Student: What is the target, and where does the binder sit on it?

Tutor: It is a RimI-like acetylase from Microbacteriaceae. The site spans a helix and neighbouring loops, mixing hydrophobic and charged side chains.

Student: Here is the target sequence: MTTIRRGVAEDSHSVFLLARQFQTGRVPINIDDFQIAYENVLRHRDQETNVLFVVENDMSVVVGYSLMSVSRLLHASGLTAFLQEIVVDAEERGSGLGSSLVDANESYCVSRGVRQLSMATSRAGEFYHRLGYHAVGEYFKKVLELG

And here is the starting minibinder, our first template: QEAKRKARAAAFRQLIAELLAERKITVISNETIDKLFDILRKNIDAPTMEEMRELFEEVLKEV

A model of the two together, with the target as the first chain:
């Protein structure tokens, strides 16, 4: 039986290897920079604006994760959430772990009064459609040069 | 068998994660990470955990 739980500090290297597996850019994921970002995601605060879930397989090995941001939008009456990352180990594709992670994030949102969950995808539209999501716009990105 | 291969792949990835933590590795190149995954993929059906640990450690000695 697979288990979904909040990620903890001890998961950092497992999450790093999963994130590295799906890197698509030319910039390598540096473990030092990853550790800093991971610690920031896990900082204990009064707000829960960074929600990290991990999924464990039957042998209690972490085989996937998701990172969701929760924020208040002025044009929305309440909190909204954006699924920033969802990664399932390549060997686990087609096993339903991706939908299980989305379900965990949706349940978290409902329990906290978060009224909508959105994501951007270039290739997973059919997956999200089967989960009840609908396309509502375009996602634009610009890489900024830092001075 | 697919279920067995999945379990072994997960176990070997966990072993890599444990070795990185044990060695307190803070910087690692994409080439080295790719070598670890190549070893995992090419040897998914054969080595024991101990044998695989030794293969990973040989790569990591240069980190």
């Amino acid at each position: 039986m697979t288990t979904i739980r909040r990620g903890v500090a001890e998961d950092s290297h497992s999450v790093f290897l999963l994130a590295r597996q799906f890197q698509t850019g030319r910039v390598p994921i540096n473990i030092d920079d990853f550790q800093i970002a991971y610690e920031n995601v896990l900082r204990h605060r009064d707000q829960e604006t960074n929600v990290l879930f991990v999924v464990e397989n039957d042998m209690s090995v972490v085989v996937g994760y998701s990172l969701m941001s929760v924020s208040r939008l002025l044009h929305a009456s309440g909190l909204t959430a954006f699924l920033q990352e969802i990664v399932v180990d390549a060997e686990e594709r087609g096993s339903g772990l991706g939908s299980s992670l989305v379900d965990a994030n949706e349940s978290y949102c409902v329990s906290r009064g978060v009224r909508q969950l959105s994501m951007a995808t270039s290739r997973a539209g059919e997956f999200y459609h089967r989960l009840g999501y609908h396309a509502v716009g375009e996602y634009f990105k610009k890489v900024l040069e830092l001075g | 068998q697919e279920a067995k291969r999945k379990a072994r792949a997960a176990a070997f990835r966990q072993l890599i994660a444990e070795l990185l933590a044990e060695r307190k590795i803070t910087v690692i190149s994409n080439e080295t990470i790719d070598k670890l995954f190549d070893i995992l993929r090419k040897n998914i059906d054969a080595p024991t955990m101990e044998e695989m640990r030794e293969l990973f450690e040989e790569v990591l000695k240069e980190v």

Tutor: Every structure and binding effect we discuss is computed, not measured. The binder's first helix runs past target E91, D89, V61, L17 and H13. A loop follows beside target I31 and D32, and the second helix faces target R20.

Student: Say what V27A with F37D is predicted to do to the interaction.

Tutor: It loosens the predicted interaction, leaving no reliable pose. Binder V27 only grazes target I31, but F37 rests on target L17 and R20. Aspartate might suit the arginine, yet probably makes a poor neighbour for leucine. Both edits are dropped.

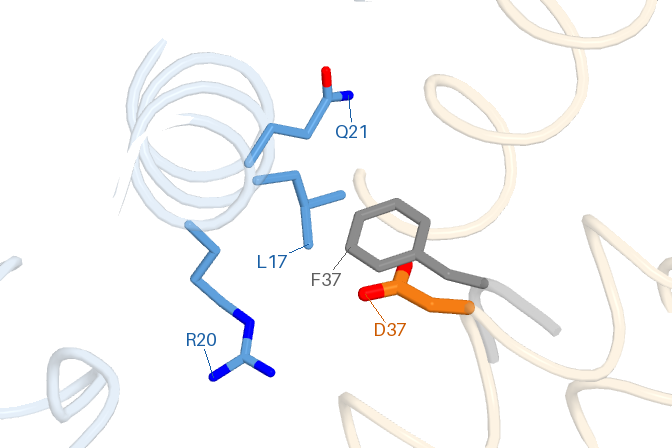
F37D beside target L17, R20 and Q21, with the old side chain gray, the new one orange and target residues blue. Throughout, dashed lines are the polar contacts of just the one model drawn; the description keeps to bonds found in a majority of the models.

Student: Could I16L with L20Y give a tighter predicted hold?

Tutor: No, a looser one, with uncertain placement. Binder I16 lies against target L17, and L20 against target H13 and F16. Shifting one side chain's branch while enlarging the other may spoil a close fit.

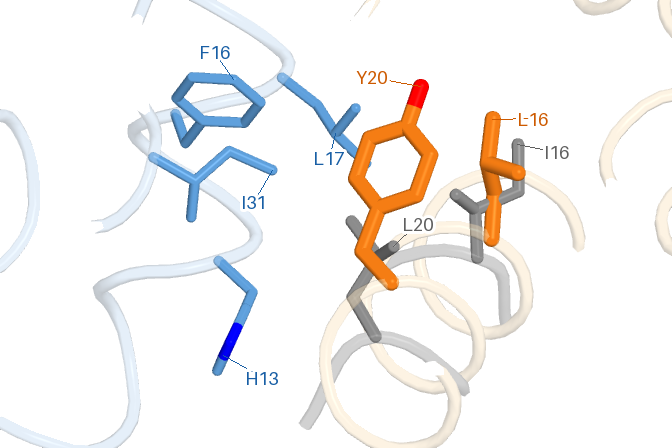
L20Y and I16L near target H13, F16, L17 and I31.

Student: Does A17V with F37A strengthen modelled binding?

Tutor: No, modelled binding gets weaker, and no clear arrangement emerges. Valine adds bulk where binder A17 meets target H13, while alanine removes the ring covering target L17 and R20. Crowding or a gap could be responsible.

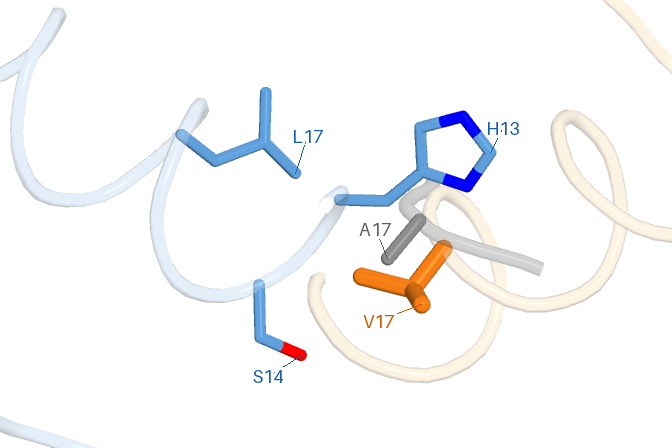
A17V beside target H13, S14 and L17.

Student: After Q14W and I28V, does predicted binding go down?

Tutor: Yes, it goes down, and the docking is doubtful. Binder Q14 touches target V61, where tryptophan may be too bulky. Binder I28 nestles against target F16 and I31, and valine offers them one carbon less.

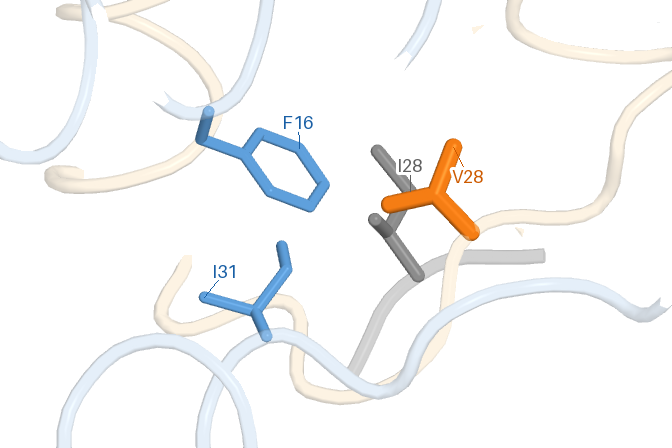
I28V beside target F16 and I31.

Student: True or false: with A10M and I16Q, the binder is expected to bind less well than the template.

Tutor: True, that is the prediction, and its position becomes unclear. Methionine needs more room than binder A10 takes against target V61. Glutamine puts a polar amide where I16 gives target L17 a hydrophobic partner.

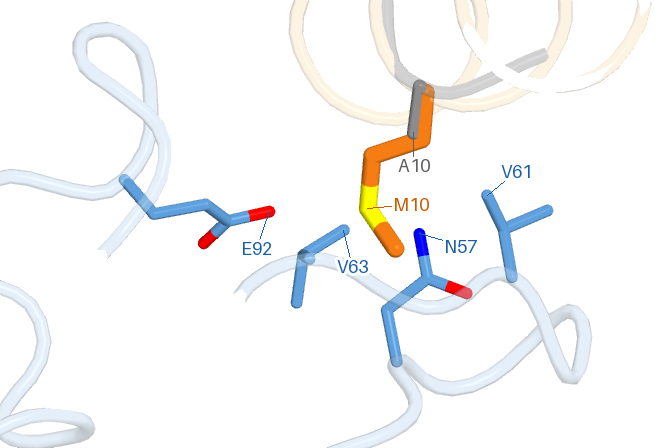
A10M near target N57, V61, V63 and E92, with the variant laid onto the template's pose.

Student: Would the A9N, L20P variant be expected to outcompete the template?

Tutor: No, it would plausibly lose, and it has no dependable pose. Binder A9 sits against target E91, and L20 against target H13 and F16. Proline lacks the backbone hydrogen a helix needs, so it may distort the first helix, though asparagine could contribute too.

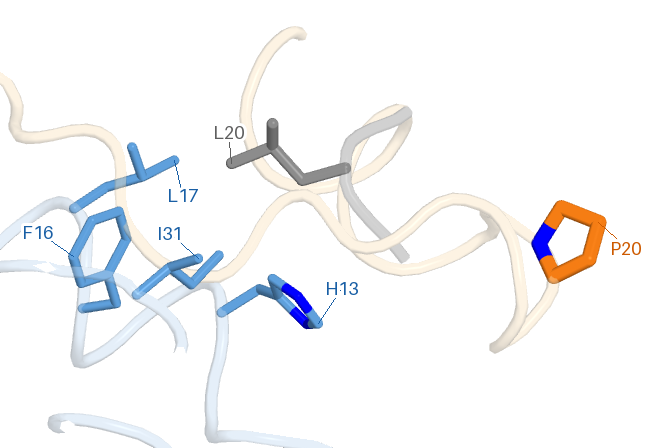
L20P near target H13, F16, L17 and I31, with the variant overlaid on the template's pose.

Student: What do R13L and T26M do to the modelled interaction?

Tutor: They loosen it, leaving the modelled complex unsettled. Binder R13 forms a salt bridge with target D89, which leucine cannot make. T26 hydrogen-bonds to target D32 backbone to backbone, which methionine could still do, so the lost charge is the likelier suspect.

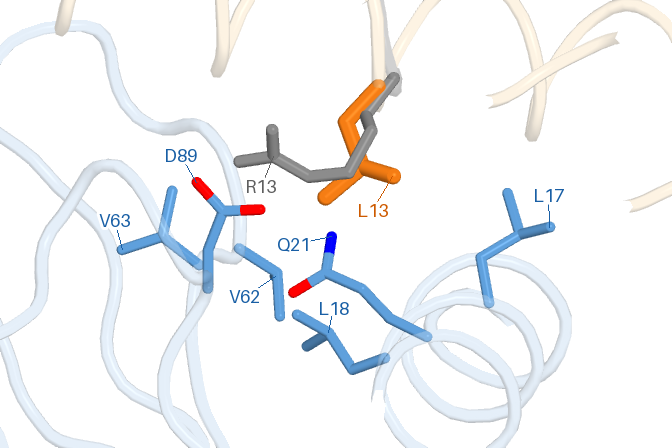
R13L amid target L17, L18, Q21, V62, V63 and D89.

Student: Could A17M with F37W tighten the computed hold?

Tutor: No, the computed hold is looser, without a trustworthy placement. Both side chains grow, binder position 17 against target H13 and position 37 against target L17 and R20. Extra hydrophobic surface presumably helps only where it fits.

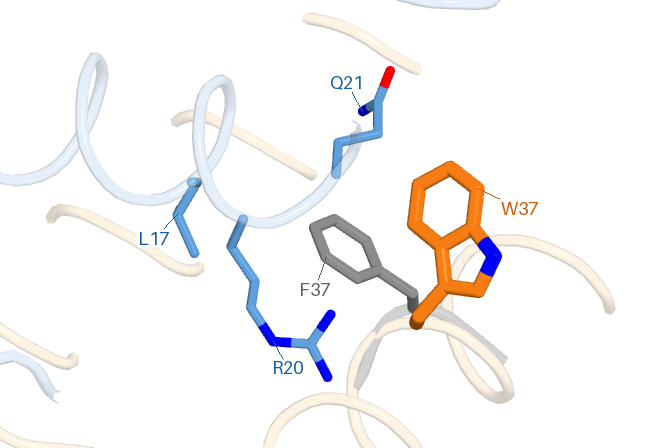
F37W near target L17, R20 and Q21, with the variant placed on the template's pose.

Student: Do L20V and F37Y strengthen predicted binding?

Tutor: No, it is predicted to weaken, and the pose is unresolved. Valine has less reach than binder L20 toward target H13 and F16, and suits helices less. Tyrosine adds a hydroxyl to the ring beside target L17. Even these modest changes seem unwelcome together.

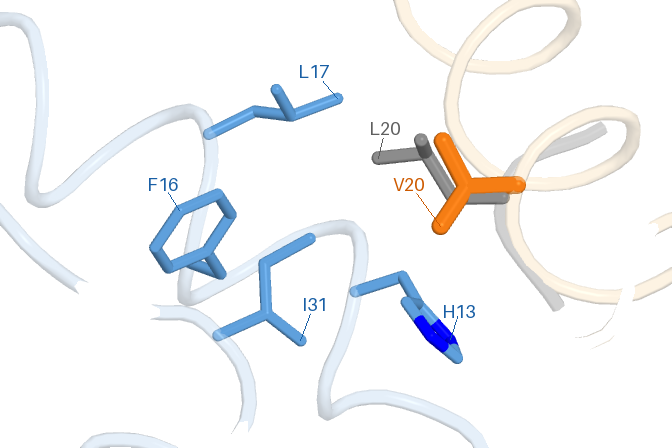
L20V beside target H13, F16, L17 and I31.

Student: With I28F and D34R, does expected binding fall?

Tutor: Yes, it is expected to fall, with no convincing docking. Phenylalanine may overfill the space binder I28 occupies by target F16 and I31. D34R also replaces a salt bridge partner of target R20 with a like charge.

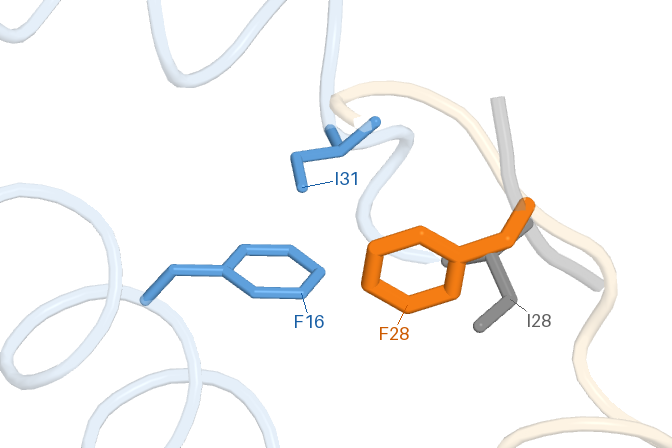
I28F near target F16 and I31, with the variant superimposed on the template's pose.

Student: True or false: K6H with I33E lowers predicted affinity.

Tutor: True, predicted affinity drops, and the orientation is uncertain. Binder K6 lies along target E91, and histidine is shorter and mostly neutral. I33 leans on target R20. Glutamate could pair with that charge, but gives up hydrophobic packing. The starting design remains the template.

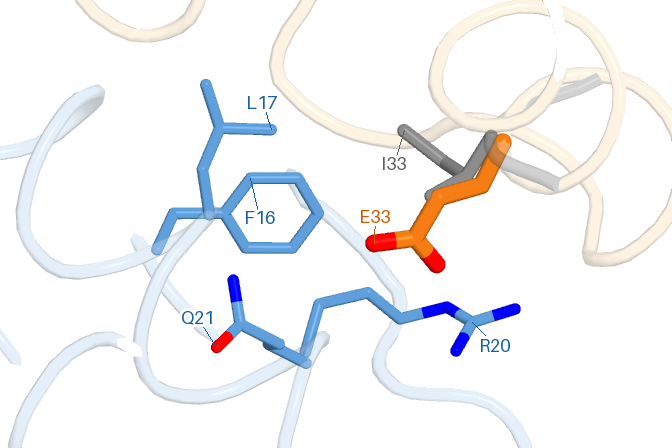
I33E near target F16, L17, R20 and Q21, with the variant laid onto the template's pose.

Student: Would the A21K, V27L variant outcompete the template in the predictions?

Tutor: Yes, plausibly it would. Where binder V27 only brushes target I31, the longer leucine settles on target P28 and N30. K21 keeps alanine's contact with target H13, although binder L20 loses its own. Better loop packing is a reasonable explanation, but the edits come together. This becomes the template.

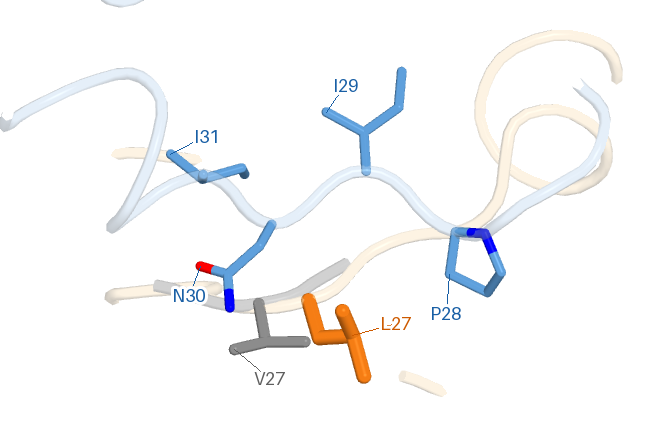
V27L beside target P28, I29, N30 and I31.

Student: Say what Q14D with E31L does to the predicted interaction.

Tutor: It loosens it greatly, and no credible pose is predicted. Aspartate puts a short, charged group where binder Q14 meets hydrophobic target V61. Binder E31 only skims target R26, but leucine removes any charge attraction there.

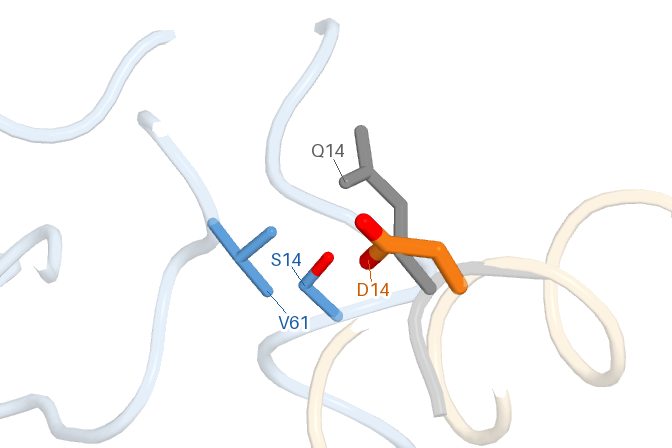
Q14D beside target S14 and V61.

Student: Could K21A with F37I give a tighter modelled hold?

Tutor: No, the modelled hold is looser. Restored binder A21 still touches target H13. Isoleucine, however, finds no lasting contact where F37 meets target L17, and binder L20 loses L17 too. That suggests hydrophobicity alone cannot replace the ring, though the reversion may also matter.

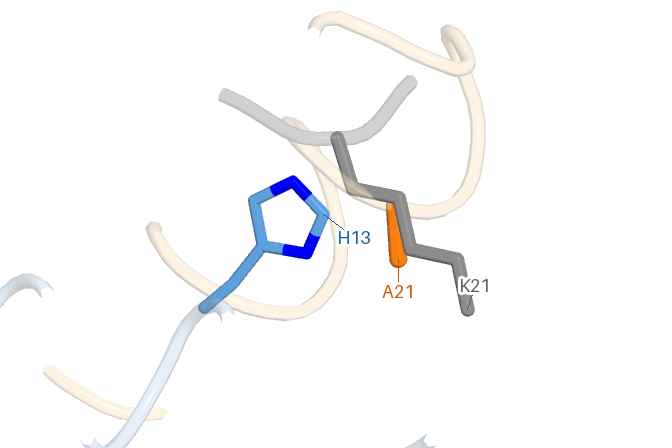
K21A beside target H13.

Student: Does K21E with I28V strengthen computed binding?

Tutor: No, computed binding gets much weaker, and the placement is unreliable. The binder's charge beside target H13 reverses. I28, which contacts target F16 and I31 and here shares a backbone hydrogen bond with target I29, is shortened again. Both variants carrying I28V fare poorly, but neither isolates it.

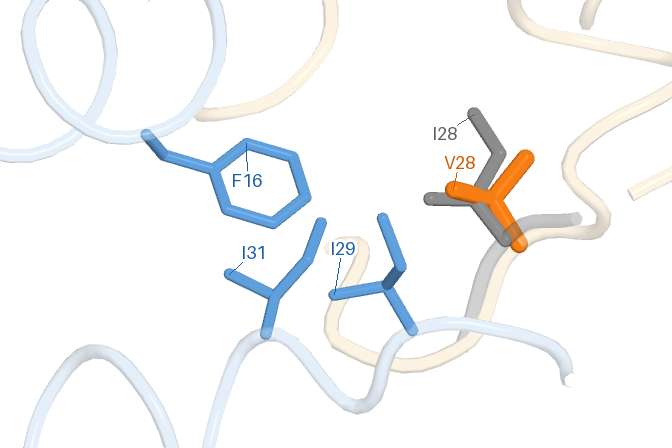
I28V near target F16, I29 and I31, with the variant overlaid on the template's pose.

Student: After K6R and E18D, is binding predicted to go down?

Tutor: No, it is predicted to go up instead. In this template binder K6 hardly reaches target E91 and E92, whereas arginine hydrogen-bonds to the backbone of E91, perhaps helped by its longer reach. Binder position 18 has no steady contact before or after, and binder Q14 gains a hydrogen bond to target S14. Both edits join the template.

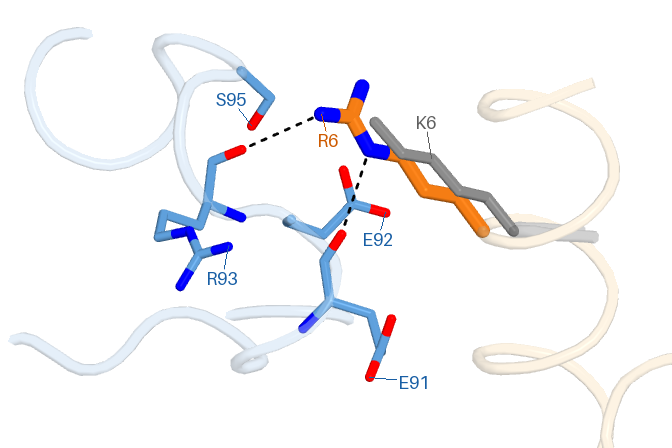
K6R beside target E91, E92, R93 and S95.

Student: True or false: with R6K and N30S, modelled binding falls below the template's.

Tutor: True, it is modelled to bind less well. Lysine loses the bond to target E91's backbone. Serine still hydrogen-bonds to target R20 and G25, but lacks binder N30's contacts with target Q23, T24 and I29. Binder S29 and E31 also lose target R26, and E31 its backbone bond to target G25, so asparagine may organize this stretch.

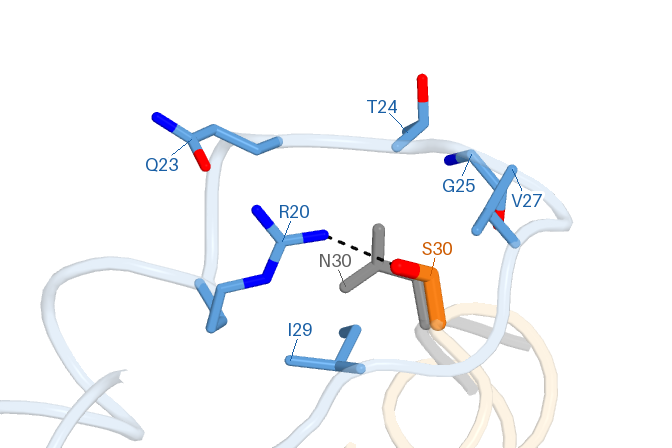
N30S amid target R20, Q23, T24, G25, V27 and I29.

Student: Would the R6Y, R13F variant be expected to outcompete the template?

Tutor: No, it would plausibly lose by a wide margin. Binder Y6 scarcely meets target E91 and E92, losing the backbone bond. F13 lies against target S14, L17 and L18, but the D89 salt bridge is gone. Binder Q14, S29 and N30 lose contacts too. The added packing apparently cannot repay the loss of both arginines near acidic residues.

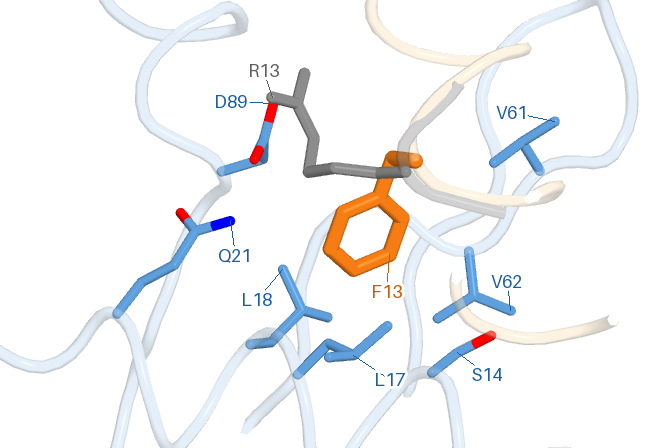
R13F amid target S14, L17, L18, Q21, V61, V62 and D89.

Student: What do K24G and L40Y do to the predicted interaction?

Tutor: They tighten the predicted interaction greatly, and both are kept. Binder position 24 has no steady contact either way, and Y40 just grazes target D89, where leucine has no regular contact. Elsewhere, binder R13 gains packing on target L17, and R41 a salt bridge with target E91. Glycine might ease the loop's turn, or tyrosine reseat the second helix, but their own contacts don't explain so large a gain.

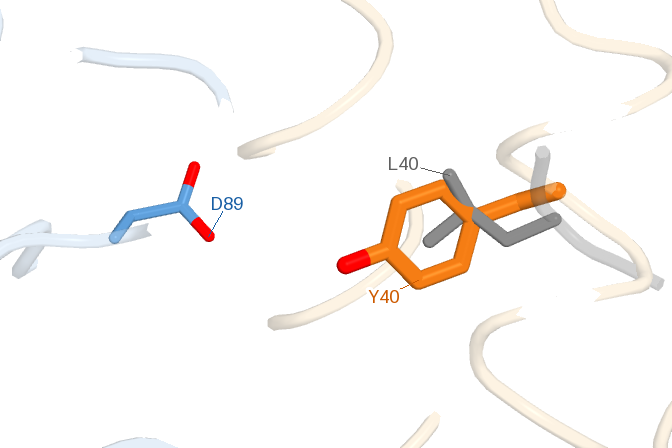
L40Y beside target D89.

Student: Which design comes out best overall?

Tutor: That last variant, carrying K6R, E18D, A21K, K24G, V27L and L40Y. It has a confidently modelled interface and is predicted to bind far better than the start.

Its sequence is: QEAKRRARAAAFRQLIADLLKERGITLISNETIDKLFDIYRKNIDAPTMEEMRELFEEVLKEV

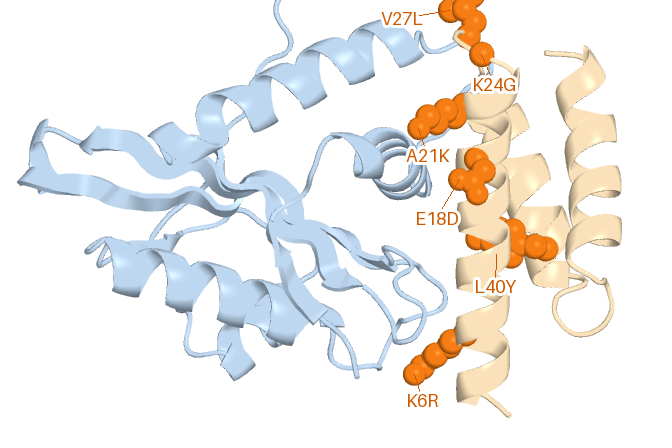
The final complex, with the target pale blue, the binder pale orange and side chains that differ from the start as orange spheres.

Student: So what does this target want from a binder?

Tutor: Paired edits leave individual credit uncertain, but the predictions favor arginines at its acidic edge: binder R6 bonding to the backbone of target E91 and R93, R13 pairing with target D89, and R41 with target E91.

Around target F16, L17 and I31, they favor closely fitted hydrophobic side chains, namely binder I16, L20, I28, I33 and F37, with L27 reaching target P28. Alanine appears to suit binder positions 10 and 17. Polar residues complete the fit: binder Q14 bonds to target S14, N30 to target R20, T24 and G25, and E31 pairs with target R26. The predictions also favor keeping G24 and Y40 together.

They argue against replacing R6 or R13 with uncharged residues, shortening N30, resizing the fitted hydrophobic side chains, or putting charge or proline in their place.